# Reshaping an antibody against a Barnesiella DUF2283 protein

The surface covered by this antibody Fv was a patch of strands and an adjoining loop on a DUF2283 domain-containing protein from Barnesiella. It presented aromatic rings, charged side chains and exposed backbone.

Target sequence: MKSHTIEFTRDDLVVRITRYPAGEPGKSPSVEIEVESSGLPRSFVWFDREPQLFAFKEMLEEYIETFRPMTDDADD

Starting antibody: VH: EVQLVESGGGLVQPGGSLRLSCAASGFDVSRAQMHWVRQAPGKGLEWVASILELRGIISYADSVKGRFTISADTSKNTAYLQMNSLRAEDTAVYYCARDNGEVEGNFFTITGMAYWGQGTLVTVSS VL: DIQMTQSPSSLSASVGDRVTITCRASQSISNDLAWYQQKPGKAPKLLIYSASSLQSGVPSRFSGSRSGTDFTLTISSLQPEDFATYYCQQNRDGYTFGQGTKVEIK

Backbone model:
Amino acid sequence: MKSHTIEFTRDDLVVRITRYPAGEPGKSPSVEIEVESSGLPRSFVWFDREPQLFAFKEMLEEYIETFRPMTDDADD
Amino acid sequence: EVQLVESGGGLVQPGGSLRLSCAASGFDVSRAQMHWVRQAPGKGLEWVASILELRGIISYADSVKGRFTISADTSKNTAYLQMNSLRAEDTAVYYCARDNGEVEGNFFTITGMAYWGQGTLVTVSS
Amino acid sequence: DIQMTQSPSSLSASVGDRVTITCRASQSISNDLAWYQQKPGKAPKLLIYSASSLQSGVPSRFSGSRSGTDFTLTISSLQPEDFATYYCQQNRDGYTFGQGTKVEIK
């Protein structure tokens, strides 16, 4: 099964997320996140198991909810 | 201190094979992006192949795909270039190089080839 | 592979001159470009990475910039030790070098 990459671009920020399928039954897919921005090298972090990425997403959402302006919540 | 020492160059007939070695010290070869770059006499630099062993990431220039194989042996802290079906145009000084960064935890970067060996000459001639 | 076209092929300049070398990518490579210096009989030396970031230990007279797929290495005040051949290299997809620019000091 082949890896799959999705790219996102916002201004000078480029993010690529690559999913590597598990090589063996019972093993989890892994995920690599590449970040590029002006003046920074191509930088990579990976999660050995896809559920770690899901946990990371939940932590980011919790941070955002903590600091999200209350007046804009319903519009988005 | 990071050091890279190439070896295994020499004279070989067209169609022959040769294995180059890049002995590394001062870092773990499996945790750094390693490269082979060649330079024909009087010519410019040509990228050949790259490996990041820890991640299993390998790439080749189109000119060598199917003929050359890059590998690393962590027990000997050495990268290799197996060259098969050699041609006259493969004649060059072959450099081993390393990216500026190393893998730290689950993080790495791609920046540039900051560390180089002194090269080993491969001559393919009948 | 992505093609990198350098210009000029060679140039001559005096100590103190501002020198500009350009490199064009055959397709978009974002900021994924490095510059190298190579002196005769020596291995290359990394100068610039990520189009404009100065490698540690490299003099500040060297700088890099990008406009679209065009990249520029500038030496603001040429020194005698800057006699060398300069290469660009994309590292977006593979690691393709330009053909080089030889800088000779008058």
């Amino acid at each position: 099964m082949k890896s799959h990459t999705i790219e996102f671009t916002r201004d000078d920020l480029v993010v690529r997320i690559t999913r590597y399928p598990a090589g063996e039954p019972g093993k989890s897919p892994s995920v690599e996140i590449e970040v590029e921005s002006s003046g920074l090298p191509r930088s990579f972090v990976w999660f050995d198991r896809e559920p770690q990425l899901f946990a990371f997403k939940e932590m980011l959402e919790e941070y955002i909810e903590t600091f999200r302006p209350m007046t804009d919540d319903a519009d988005d | 201190e990071v050091q890279l020492v190439e070896s295994g160059g020499g004279l070989v007939q067209p169609g022959g094979s040769l294995r180059l070695s890049c002995a590394a010290s001062g870092f773990d070869v499996s945790r750094a992006q390693m490269h082979w770059v060649r330079q024909a006499p009087g010519k410019g630099l040509e990228w050949v192949a790259s490996i990041l062993e820890l991640r299993g990431i390998i790439s080749y220039a189109d000119s060598v795909k199917g003929r050359f194989t890059i590998s690393a042996d962590t027990s000997k802290n050495t990268a290799y270039l197996q060259m098969n079906s050699l041609r006259a145009e493969d004649t060059a000084v072959y450099y081993c190089a390393r990216d500026n960064g190393e893998v730290e935890g689950n993080f790495f970067t791609i920046t540039g080839m900051a560390y180089w060996g002194q090269g080993t000459l491969v001559t393919v001639s009948s | 592979d992505i093609q990198m076209t350098q210009s000029p092929s060679s140039l001559s300049a005096s100590v103190g001159d501002r020198v500009t070398i350009t490199c064009r990518a055959s397709q978009s490579i974002s900021n994924d470009l490095a510059w190298y210096q190579q002196k005769p009989g020596k291995a290359p030396k990394l100068l610039i990475y990520s189009a404009s970031s100065l490698q540690s230990g490299v003099p500040s007279r060297f700088s890099g910039s990008r406009s679209g797929t065009d990249f520029t290495l500038t030496i603001s005040s040429l020194q005698p030790e800057d006699f060398a051949t300069y290469y660009c290299q994309q590292n977006r997809d593979g690691y393709t070098f330009g053909q080089g620019t030889k800088v000779e000091i008058k």

Residues are numbered sequentially along each chain, without an antibody numbering scheme. CDR-H3 paired its backbone with target R42, F44 and W46, while CDR-H2 lay beside target E32. The light chain covered the target's G39–P41 loop and a charged patch including E7, R16 and E36.

All structures and changes in binding described here were predicted by a model, and experiments might tell a different story. Each trial was compared with the incumbent, the best design up to that point.

## The strand beside CDR-H3 and its surroundings

Trial 1 introduced heavy-chain I57D/G105K/F107L/I110R. I57 and G105 had only grazed target E32 and W46, respectively, and F107 had rested on target S43. I110 had lain against target R42 and F44, pairing its backbone with the former. The set was expected to reduce affinity greatly, and no reliable pose emerged. Putting a charge in place of the nonpolar isoleucine may have hurt, although the other substitutions could share the blame.

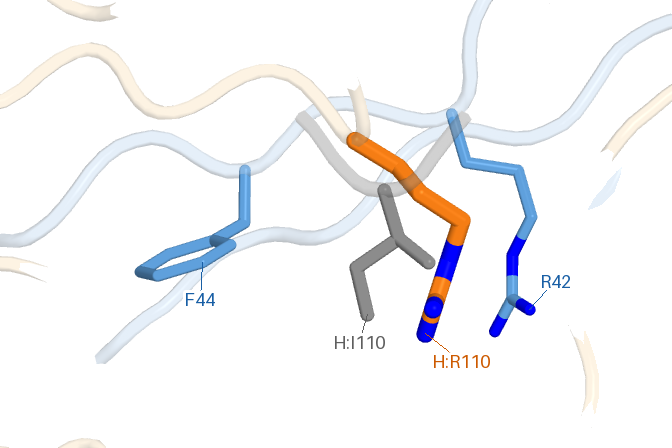
Heavy-chain I110R is shown with the old side chain in gray, the new one in orange, and target R42 and F44 in blue. Each close-up shows one of several predicted models, with close polar atoms joined by dashes; the description keeps to bonds found in a majority of the models.

Trial 2 paired heavy-chain I110S, at the same site over target R42 and F44, with light-chain S30Y, where serine had hydrogen-bonded to target E36. A large reduction in affinity was expected. The antibody could not be placed with confidence, but serine would plausibly leave uncovered the surface that isoleucine had filled.

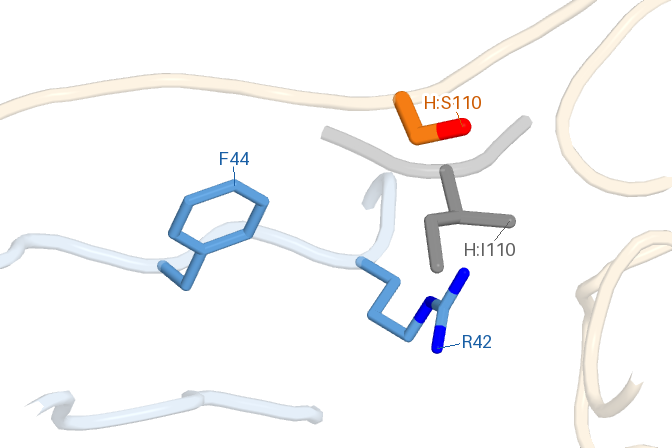
Heavy-chain I110S is shown beside target R42 and F44.

Trial 3 combined heavy-chain L54N with light-chain Y49K. The leucine had brushed target W46, while the tyrosine, a framework residue, had rested against target P41. This pair was expected to reduce affinity. N54 settled against target W46, but K49 found no lasting partner. Aromatic faces fit well against proline rings, so losing the tyrosine may have outweighed the new contact.

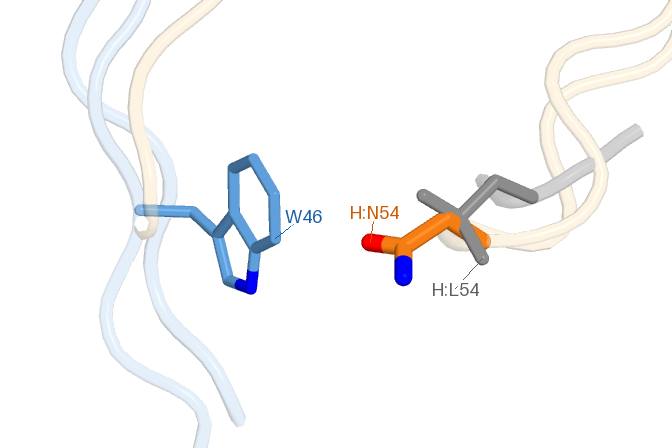
Heavy-chain L54N appears next to target W46.

Trial 4 made heavy-chain F108L and light-chain S30M. F108 had nestled against target F44 and W46, and S30 had hydrogen-bonded to target E36. Affinity was expected to fall. L108 kept the backbone bond to target F44 and the contact with W46 but lost the packing against F44, while M30 only skimmed target V14 and E36. Nearby, heavy-chain T109 traded packing on target S43 for a hydrogen bond, and heavy-chain I110 stopped packing against target R42. Leucine probably filled this aromatic site less well.

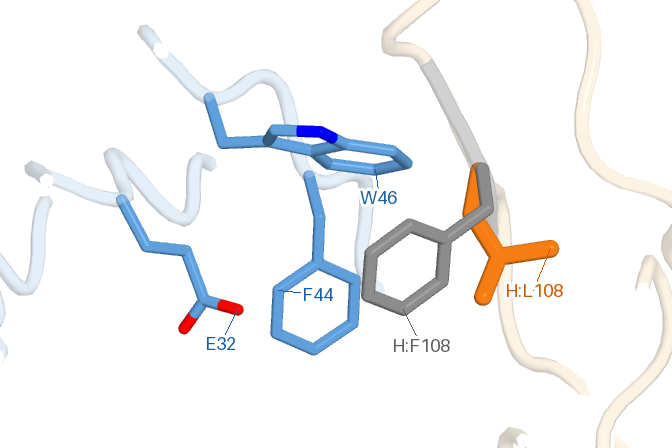
Heavy-chain F108L is drawn with target E32, F44 and W46.

## CDR-L3 and the CDR-H3 residues near target W46

Trial 5 brought together heavy-chain V103F/N106Y and light-chain S50L/R92D. V103 and N106 had leaned on target W46, with N106 also bonding to its backbone. S50 had bonded to the backbone of target L40, and R92 had formed salt bridges with target E7, E34 and E36. These substitutions were expected to reduce affinity sharply, and they left the pose uncertain. An aspartate facing those glutamates would likely be repelled, though the bulkier residues elsewhere may also have clashed.

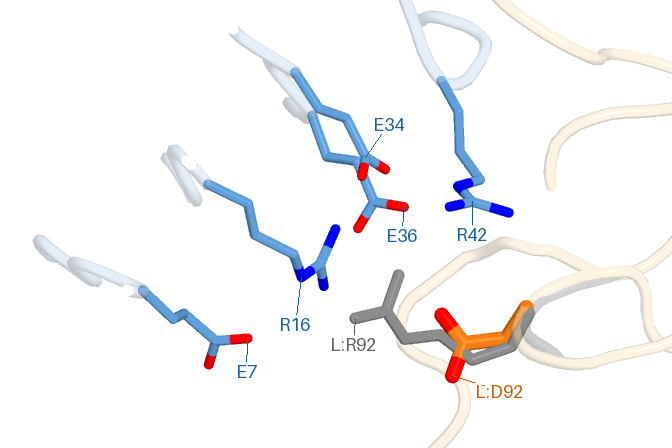
Light-chain R92D, laid onto the earlier design's pose, is shown with target E7, R16, E34, E36 and R42.

Trial 6 tested heavy-chain N106D with light-chain N91H. N106 had hydrogen-bonded to the backbone of target W46, and the backbone of N91 had bonded to target R42. Much weaker affinity was expected, with no dependable pose to inspect. Aspartate cannot donate a side-chain hydrogen bond as asparagine can, and it would sit near target D48. Either could matter, as could the larger histidine.

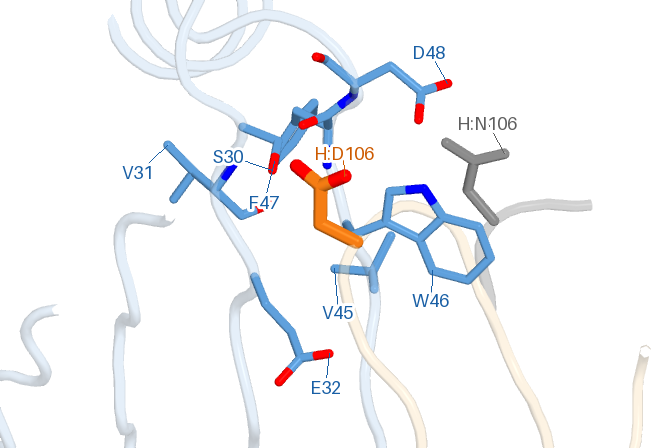
Heavy-chain N106D, superimposed on the earlier design's pose, appears among target residues including E32, W46 and D48.

## The flanks at target E32 and E36

Trial 7 joined heavy-chain I57K to light-chain S30R. I57 had scarcely reached target E32, whereas S30 had hydrogen-bonded to target E36. The pair was expected to enhance affinity, and this variant became the incumbent. K57 formed a salt bridge with target E32 and a hydrogen bond to target Y20. R30 made a salt bridge with target E36 and lay against target V14, while heavy-chain F108 gained contact with target E32. Long, positive side chains seemed to suit these acidic flanks, though neither substitution was tested alone.

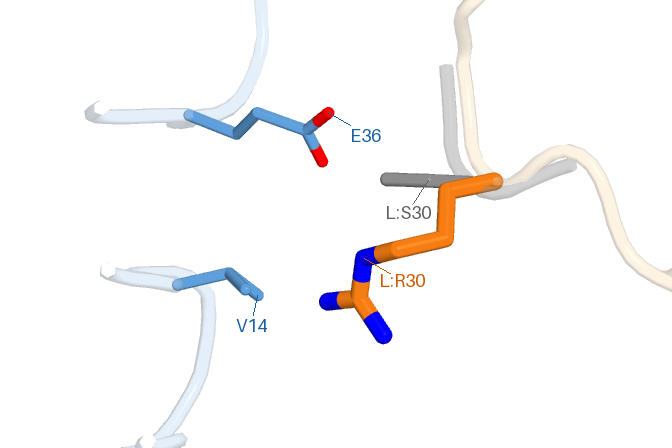
Light-chain S30R is shown with target V14 and E36.

Trial 8 applied heavy-chain L54D/R55K/K57F and light-chain S53R to the new incumbent. L54 had grazed target W46, R55 had rested on it, and both R55 and K57 had formed salt bridges with target E32. S53 had bonded to the backbone of target G39. A steep drop in affinity was expected, and the binding geometry was unresolved. Removing a positive charge and adding a negative one probably made CDR-H2 a poorer match for target E32.

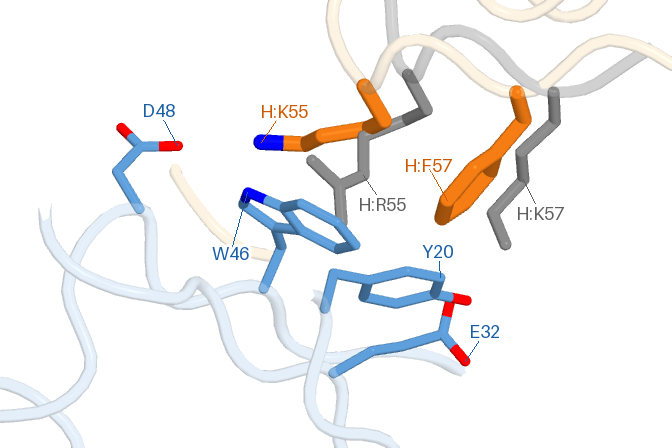
Heavy-chain R55K/K57F is drawn with target Y20, E32, W46 and D48.

Trial 9 made heavy-chain L54R/G105A, changing residues that had both touched target W46 only lightly. The substitutions were expected to reduce affinity greatly. R54 lay against the tryptophan, and A105 still just brushed it, so the contacts did not explain the result.

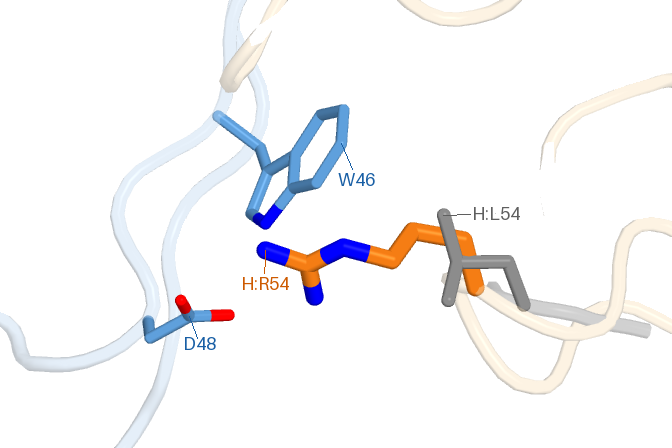
Heavy-chain L54R appears beside target W46 and D48.

Trial 10 combined heavy-chain N106T with light-chain D32E/S50A/R92I. N106 and S50 had bonded to the target backbone at W46 and L40, respectively. D32 had formed a salt bridge with target R42, and R92 with target E7 and E36. Affinity was expected to be far lower, and no trustworthy pose was found. Alanine and isoleucine lack the polar groups of the residues they replaced, which may account for part of the loss.

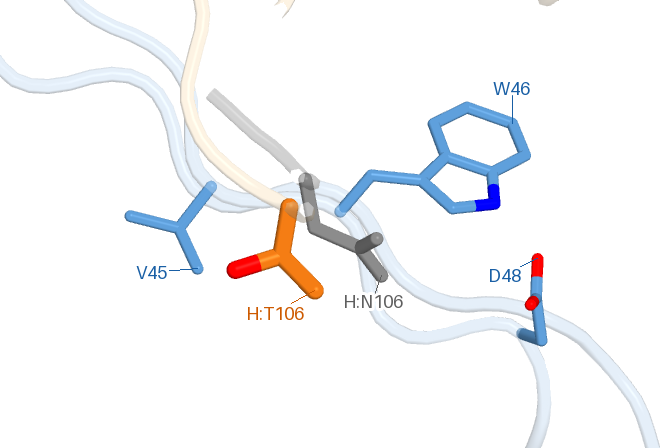
Heavy-chain N106T is shown with target V45, W46 and D48.

## The aromatic patch and its charged neighbours

Trial 11 paired heavy-chain F108L with the light-chain reversion R30S. F108 had contacted target E32, F44 and W46, and R30 had engaged target V14 and E36. Reduced affinity was expected. S30 recovered its hydrogen bond to target E36 in place of the salt bridge. As in trial 4, L108 lost the packing against target F44, and heavy-chain I110 lost its packing against target R42. The repetition suggested that the ring helped seat this stretch of CDR-H3.

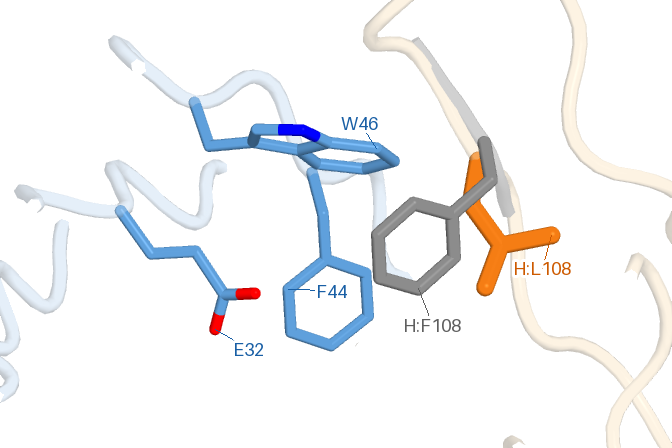
Heavy-chain F108L is seen against target E32, F44 and W46.

Trial 12 introduced heavy-chain R55V/I110Q. R55 had paired with target E32 and leaned on W46, while I110 had covered target R42 and F44. The pair was expected to reduce affinity by a wide margin. V55 touched target Y20 and W46 but could not form the salt bridge, and Q110 kept only the backbone bond to target R42. Contacts with target G39 and P41 also thinned. Together with trials 1 and 2, this suggested that heavy-chain position 110 preferred a nonpolar side chain, though it was never changed alone.

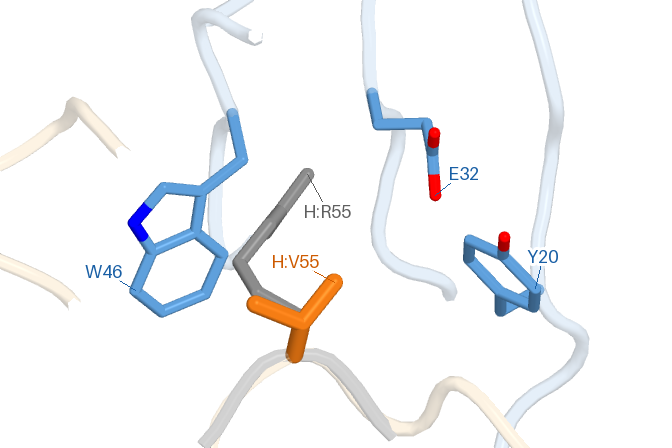
Heavy-chain R55V is shown with target Y20, E32 and W46, with the old binder laid onto the new pose.

Trial 13 made heavy-chain N100D/F108Y and light-chain R30L/N31S. N100 had lacked a stable target contact, and F108 had sat against target E32, F44 and W46. R30 had engaged target V14 and E36, and N31 had grazed target S38. Enhanced affinity was expected, and all four substitutions were carried forward.

Y108 kept the ring's contacts and added a hydrogen bond to target E32. L30 lay against target V14 and E36 without a salt bridge, while D100 and S31 made little or no contact. Light-chain S50 gained packing against target G39 and L40, and heavy-chain K57 lost its bond to target Y20. The tyrosine hydroxyl offered a plausible reason for the gain, but its share could not be separated.

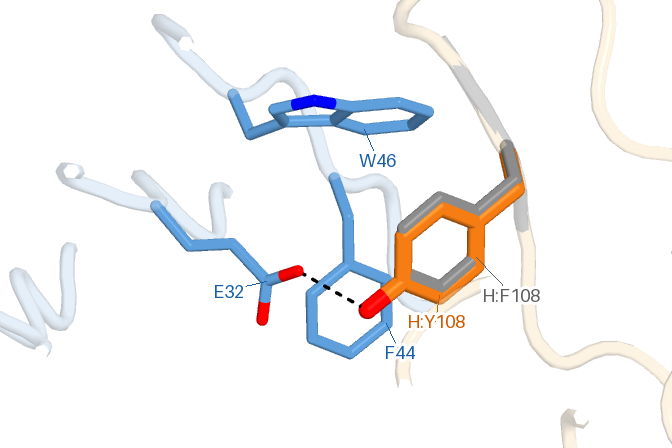
Heavy-chain F108Y is drawn with target E32, F44 and W46.

Trial 14 tested heavy-chain N106R with light-chain D32E/S53T/R92M. In the incumbent, N106 had hydrogen-bonded to target D48 and the W46 backbone. D32 had rested on target R42, S53 had bonded to target G39, and R92 had formed a salt bridge with target E7. The set was expected to reduce affinity severely. R106 gained a salt bridge with target D48 but lost the side-chain bond to the W46 backbone. M92 gave up the bridge to target E7, while light-chain E32 and T53 preserved the earlier contacts. The new charge pair apparently could not offset the losses.

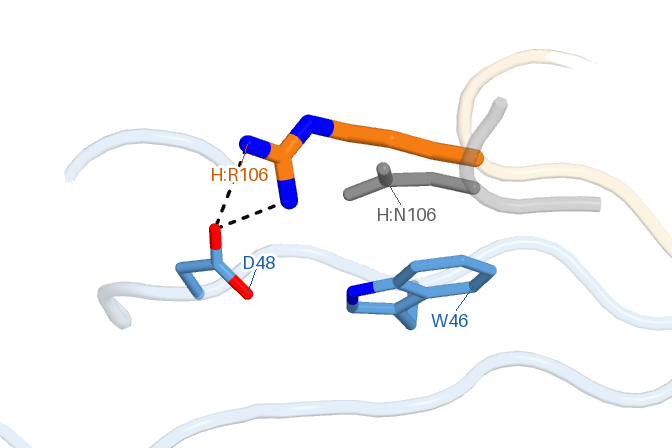
Heavy-chain N106R appears with target W46 and D48.

Trial 15 combined heavy-chain R55V/K57F with light-chain D32K/S50L. R55 and K57 had both formed salt bridges with target E32. D32 had lain against target R42, close to the like-charged E36, and S50 had fitted against target G39 and L40. A large loss of affinity was expected, and the complex could not be modelled reliably. Removing the CDR-H2 salt bridges and placing lysine beside target R42 were both plausible causes.

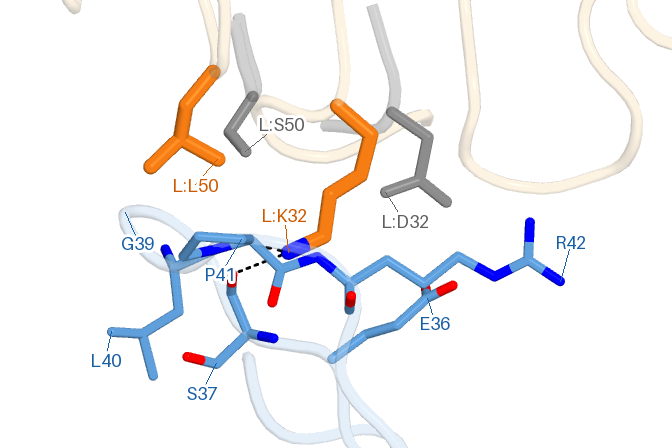
Light-chain D32K/S50L is shown among target residues including E36, G39, L40 and R42.

## What this surface asked of a binder

The best design overall came from trial 13. It carried heavy-chain I57K/N100D/F108Y and light-chain S30L/N31S, which together were expected to enhance affinity greatly over the start. Its interface was predicted with moderate confidence.

Final antibody: VH: EVQLVESGGGLVQPGGSLRLSCAASGFDVSRAQMHWVRQAPGKGLEWVASILELRGKISYADSVKGRFTISADTSKNTAYLQMNSLRAEDTAVYYCARDDGEVEGNFYTITGMAYWGQGTLVTVSS VL: DIQMTQSPSSLSASVGDRVTITCRASQSILSDLAWYQQKPGKAPKLLIYSASSLQSGVPSRFSGSRSGTDFTLTISSLQPEDFATYYCQQNRDGYTFGQGTKVEIK

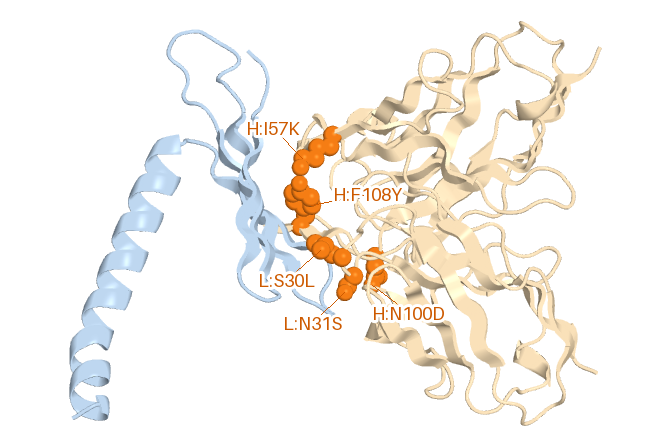
The whole final complex is shown with the target in pale blue, the binder in pale orange, and side chains that differ from the start as orange spheres.

The predictions favored a CDR-H3 whose backbone paired with target R42, F44 and W46. Along it, they favored nonpolar isoleucine at heavy-chain 110, asparagine as a hydrogen-bond donor at 106, and an aromatic ring at 108, where tyrosine could also bond to target E32. Positive side chains at heavy-chain 55 and 57 complemented that same glutamate.

On the light chain, the favored design kept aromatic Y49 against target P41, small polar S50 and S53 along the loop backbone, and positive R92 near target E7. Both arginine and leucine at light-chain 30 appeared in improved designs, suggesting that reaching target V14 may have mattered more than charge.

The predictions disfavored variants that made heavy-chain 110 polar, removed the ring at heavy-chain 108, or stripped positive charge from heavy-chain 55 and 57 or light-chain 92. Replacing heavy-chain L54 or N106 also accompanied losses, even when a new contact appeared. Because every trial changed several residues, these preferences remained inferences from combinations.